The target is ferredoxin from Ignavibacteria: MTMIITEDCINCGACAVECPTEAIYGPGESWVENGKSLTPLSNEHFYLVTEICNECSGFKKIKCIKICPMDAIKKI

The starting antibody Fv (chains H: and L:, each numbered sequentially): VH: EVQLQQSGAELVRPGALVKLSCKASGFTFTDYLIHWVKQRPEQGLEWIGWIDPYKGGSIYDPRFRGKASITADTSSNTAYLQLSSLTSEDAAVYYCATEYIYDRSPFNYWGQGTTLTVSA VL: DIQMTQSPSSLFASLGGKVTITCKASQDIYNWVAWFQHKPGKGPRLLIHYTNTLQPGIPSRFSGSGSGRDYSFSISNLEPEDIATYYCLQSFRLYTFGGGTKLEIK

All structures and binding effects here come from computation, not measurement.

## Design 1

The swaps are H:Y54F, H:S58G and H:I59V. H:Tyr54 has no stable contact, H:Ser58 grazes the target's Ile67, and H:Ile59 rests against Ala14, Glu18 and Ile67 (target residues carry no prefix). Versus the start, the variant is predicted to bind more weakly. H:Val59 loses Glu18, suggesting that valine is too short here.

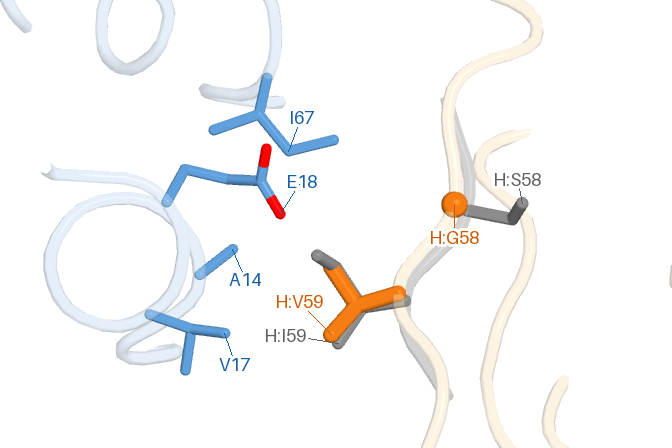
H:I59V and H:S58G near Ala14, Glu18 and Ile67, with old side chains gray, new ones orange and target residues blue. Dashes in these pictures mark polar contacts in a single prediction; the description keeps to bonds found in a majority of the models.

## Design 2

H:Y54L comes with L:Y30S and L:R93I. L:Tyr30 lies against Gly28 and Glu29, while L:Arg93 hydrogen-bonds to Ile24's backbone and salt-bridges Glu29. The swaps leave predicted binding about the same. Those contacts disappear, but L:Ile93 meets Pro27 and Phe46, so nonpolar packing may compensate. The start remains the current lead.

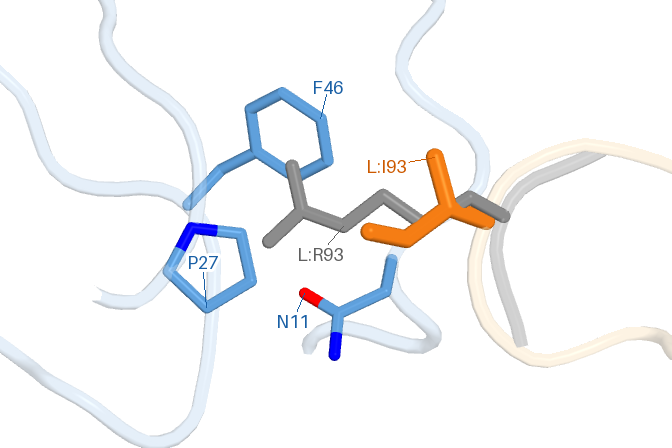
L:R93I near Asn11, Pro27 and Phe46, with the old binder overlaid on the new pose.

## Design 3

This design combines H:Y54L, H:K55A and L:Y30E. H:Lys55 salt-bridges Asp71 and hydrogen-bonds to the backbones of Ile65, Lys66 and Cys68. As modelled, the binder greatly underperforms the current lead. No reliable pose emerges. L:Glu30 might repel Glu29, but its effect cannot be separated from the others.

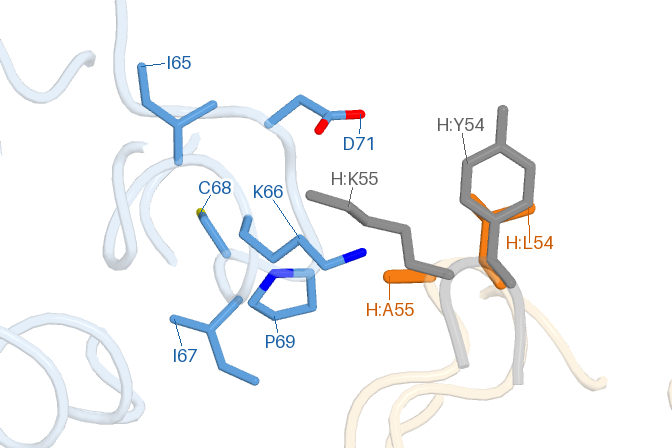
H:K55A and H:Y54L, overlaid on the earlier pose near Lys66 and Asp71.

## Design 4

H:I59V joins H:R104Y and L:R93Y. H:Arg104 only brushes Ile10 and Asn11, whereas L:Arg93 pairs with Glu29. Set against the current lead, the variant is a much weaker predicted binder. Its placement is uncertain, but removing both positive charges may suit the nearby acidic residues poorly.

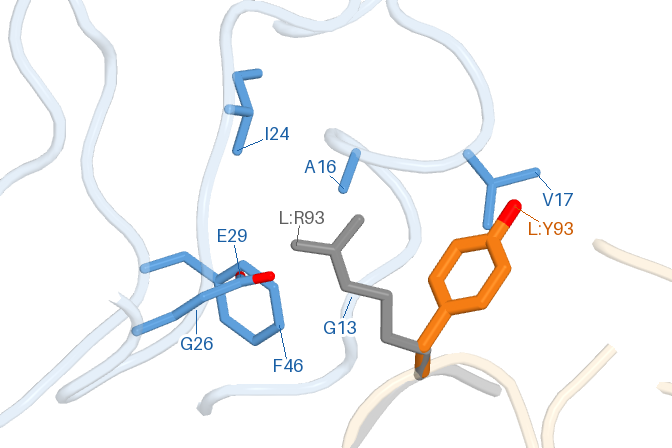
L:R93Y, overlaid on the earlier pose near Ile24 and Glu29.

## Design 5

Next come H:D52T, H:R104L and L:Y95D. H:Asp52 sits against Pro69, and L:Tyr95 grazes Cys12. Versus the current lead, the variant is expected to bind far more weakly. Without a dependable pose, contacts cannot explain the loss.

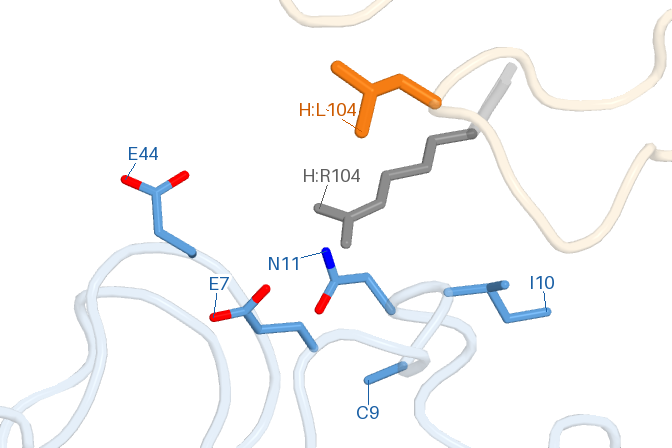
H:R104L, overlaid on the earlier pose near Glu7, Ile10 and Glu44.

## Design 6

The swaps are H:K55I, L:W32S and L:L94I. The old residues contact the Asp71 region, Asn11 and Val17, respectively. Together the swaps make predicted binding much weaker. The new contacts are unresolved, though shrinking tryptophan to serine could leave a gap beside Asn11.

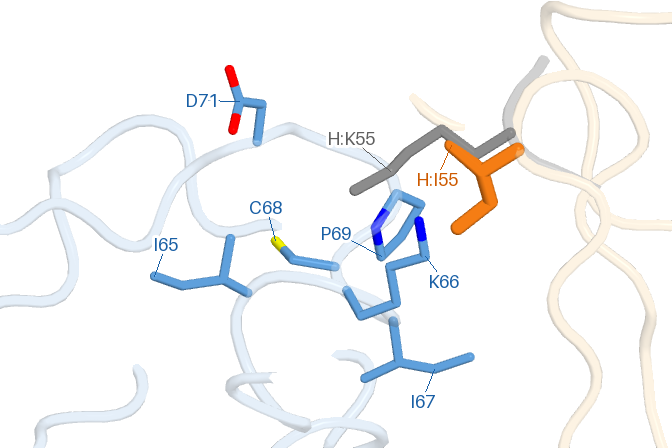
H:K55I near Ile65, Lys66, Cys68 and Asp71.

## Design 7

H:S58A and L:Y30F each remove a hydroxyl, one near Ile67, the other from the ring against Gly28 and Glu29. The binder is predicted to outperform the current lead, and both swaps carry forward. Both positions keep the same contacts, so the reason for the gain is unclear.

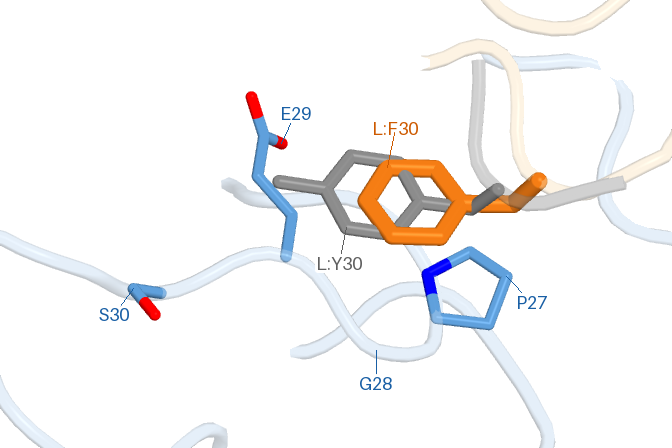
L:Y30F beside Gly28 and Glu29.

## Design 8

This design adds H:D31I, H:S105L and L:L94V. Of the old residues, only L:Leu94 has a stable contact, with Val17. Set against the current lead, the variant is a stronger predicted binder and replaces it. L:Val94 keeps Val17, adds Ala14 and forms a backbone-to-backbone hydrogen bond with Cys12. The shorter side chain may let the loop settle closer, though the other swaps could contribute.

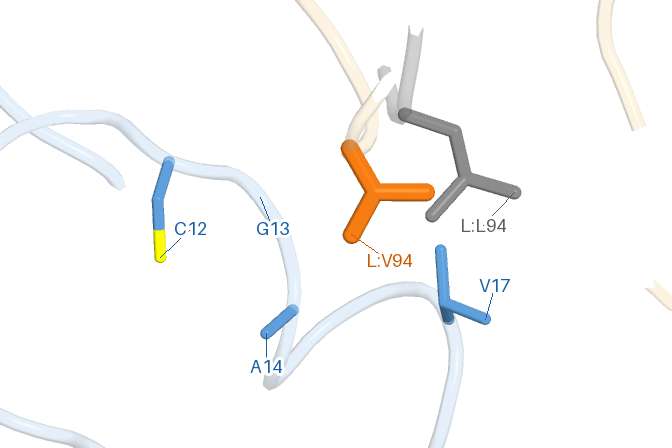
L:L94V beside Cys12, Ala14 and Val17.

## Design 9

The swaps are H:D52S, H:I59L and H:I101L. H:Asp52 meets Pro69, H:Ile101 meets Met70, and H:Ile59 now spans Ala14, Val17, Glu18 and Ile67. Versus the current lead, the variant is computed to bind more weakly. H:Leu101 gains Pro69, but H:Ser52 hardly reaches it, H:Leu59 loses Glu18 and Ile67, and L:Val94 loses its Cys12 bond. Leucine's different branching may fit H:59 less well.

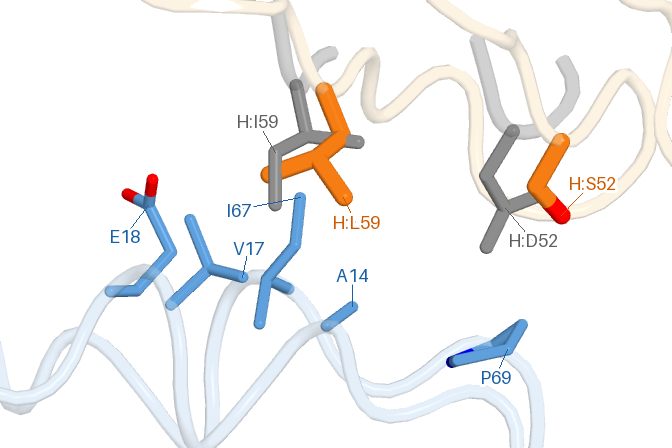
H:I59L and H:D52S near Glu18, Ile67 and Pro69.

## Design 10

H:I101V, H:R104Y and L:F30Q alter the Met70 contact, the light touch on Ile10 and Asn11, and the ring against Gly28 and Glu29. They make predicted binding much weaker. The pose is uncertain, but losing the ring's packing or the arginine's charge could matter.

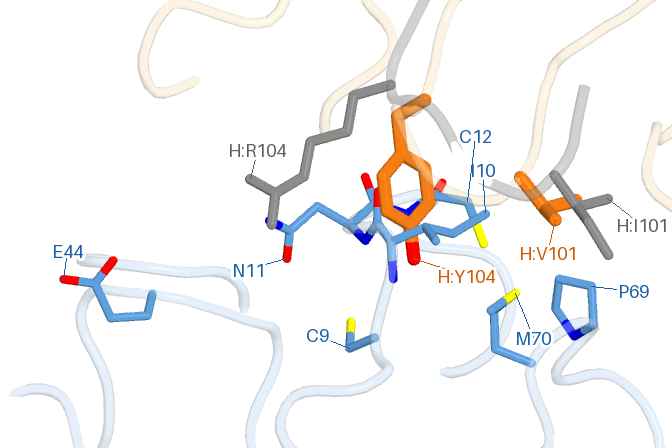
H:R104Y and H:I101V, overlaid on the earlier pose near Ile10, Asn11 and Met70.

## Design 11

H:G57T adds a side chain where glycine skims Ile67, and L:F30N replaces the ring beside Gly28 and Glu29. In the prediction, the binder underperforms the current lead. H:Thr57 reaches Lys66 and L:Asn30 hydrogen-bonds to Pro27's backbone, but H:Trp50 loses Ile67 and H:Asp52 loses Pro69. The new contacts apparently fail to repay the lost packing.

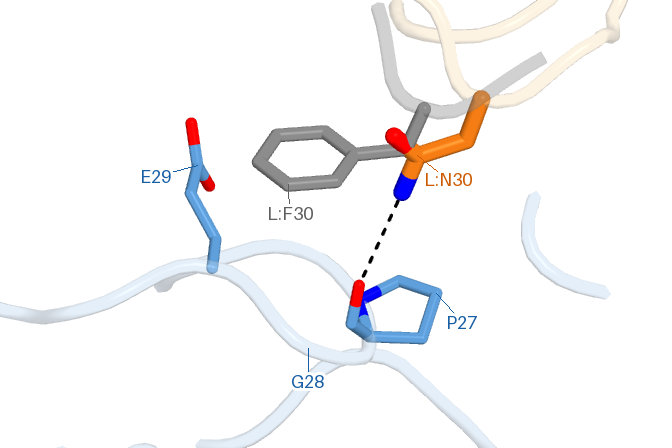
L:F30N beside Pro27, Gly28 and Glu29.

## Design 12

H:D52S and H:I59V revisit the residues facing Pro69 and the Ala14 helix, while L:S91H changes one grazing Asn11 and Cys12. Set against the current lead, the variant is a far weaker modelled binder. H:Val59 retains only Ile67, and H:Ser52 and L:His91 make marginal contact. Reduced packing on the helix is a plausible cause.

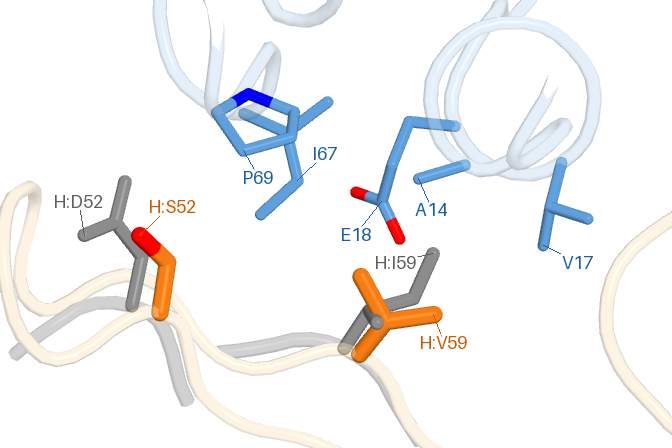
H:I59V and H:D52S near Ala14, Ile67 and Pro69.

## Design 13

Here the swaps are H:W50Y, H:Y102K and L:F92W. H:Trp50 covers Ala14, Ile67 and Pro69; H:Tyr102 meets Met70; L:Phe92 lies against Gly26, Glu29 and Phe46. Versus the current lead, the variant is predicted to bind far more weakly. It cannot be placed reliably; changing three aromatic residues at once may disrupt the fit.

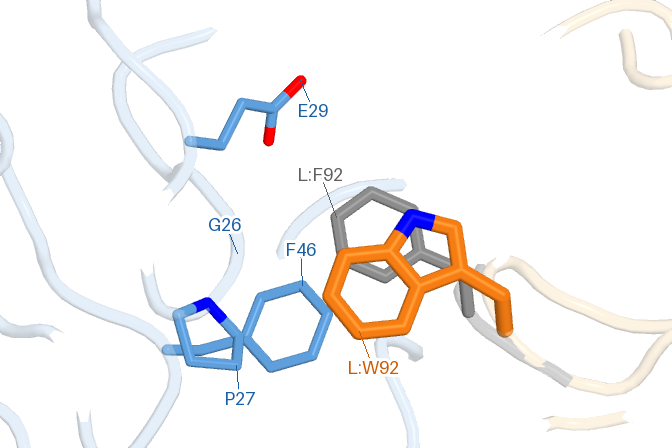
L:F92W near Gly26, Glu29 and Phe46.

## Design 14

L:F92W returns with H:I59T and H:Y102D, at positions touching Phe46, the Ala14 helix and Met70, respectively. The swaps make expected binding weaker. H:Thr59 hydrogen-bonds to Glu18 but loses Ala14 and Val17, H:Asp102 has no stable partner, and L:Trp92 trades Phe46 for Pro27. Again, a hydrogen bond seems a poor substitute for nonpolar packing.

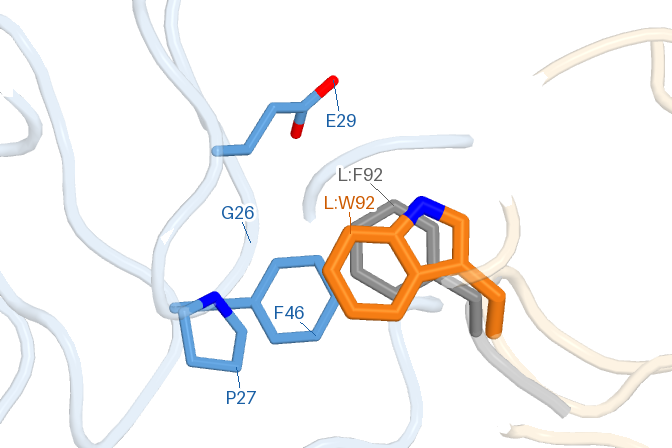
L:F92W near Pro27, Glu29 and Phe46.

## Design 15

The swaps are L:W32Y, L:R93E and L:V94L. The old residues engage Asn11, Glu29 and the Cys12–Val17 stretch, respectively. As computed, the binder greatly underperforms the current lead. No trustworthy pose results, but L:Glu93 could repel Glu29, and restoring leucine may cost the Cys12 bond.

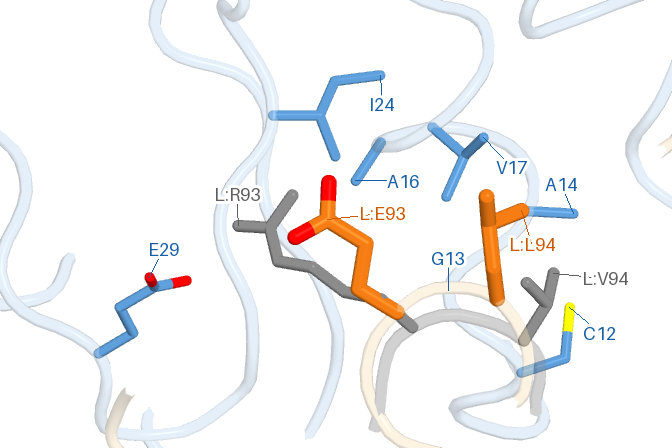
L:R93E and L:V94L, overlaid on the earlier pose near Cys12, Val17 and Glu29.

## Design 16

This design combines H:K55G, H:E99I and L:W32Y. H:Lys55 bonds to Asp71 and the nearby target backbone, H:Glu99 has no stable contact, and L:Trp32 rests on Asn11. Set against the current lead, the variant is a stronger predicted binder, and all three swaps stay.

L:Tyr32 hydrogen-bonds to Asn11 while packing against it and Pro27. H:Gly55 merely grazes Lys66, so the lysine's bonds are dispensable here. H:Tyr100 and H:Tyr102 gain Ile10 as H:Ile101 and H:Tyr102 leave Met70. This shift toward the Ile10 loop may explain the gain, though no single swap can be credited.

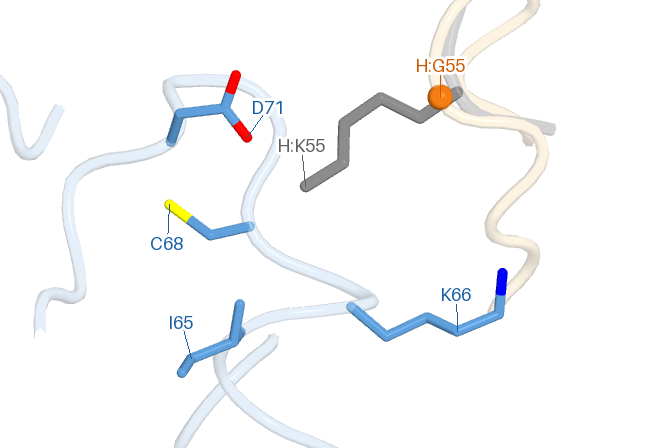
H:K55G near Ile65, Lys66, Cys68 and Asp71.

## What the predictions favor

Design 16 is the best overall, with far stronger predicted binding than the start. It carries H:D31I, H:K55G, H:S58A, H:E99I, H:S105L, L:Y30F, L:W32Y and L:L94V.

Its sequence is: VH: EVQLQQSGAELVRPGALVKLSCKASGFTFTIYLIHWVKQRPEQGLEWIGWIDPYGGGAIYDPRFRGKASITADTSSNTAYLQLSSLTSEDAAVYYCATIYIYDRLPFNYWGQGTTLTVSA VL: DIQMTQSPSSLFASLGGKVTITCKASQDIFNYVAWFQHKPGKGPRLLIHYTNTLQPGIPSRFSGSGSGRDYSFSISNLEPEDIATYYCLQSFRVYTFGGGTKLEIK

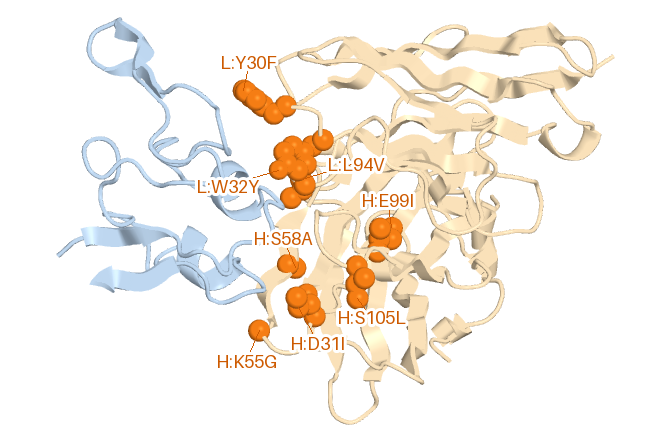
The final complex, with the target pale blue, the binder pale orange and changed side chains as orange spheres.

Because the swaps come in groups, individual preferences are inferences. The predictions favor well-fitted nonpolar residues around the Ala14 helix: H:Trp50, H:Ile59 and a compact L:Val94 whose backbone reaches Cys12. Aromatic rings suit the loops, with H:Tyr100, H:Tyr102 and L:Tyr32 around Ile10 and Asn11, and L:Phe30 and L:Phe92 along Gly26–Glu29. H:Leu33 and H:Ile31 cover Pro69 and Met70, while L:Arg93 supplies a charge partner for Glu29.

The predictions argue against acidic residues facing Glu29, reshaping H:Ile59 or enlarging L:Phe92. Designs replacing H:Asp52 or H:Arg104 also lose ground, although contacts explain that less well. Hydrogen bonds appear most useful when they add to packing rather than replace it.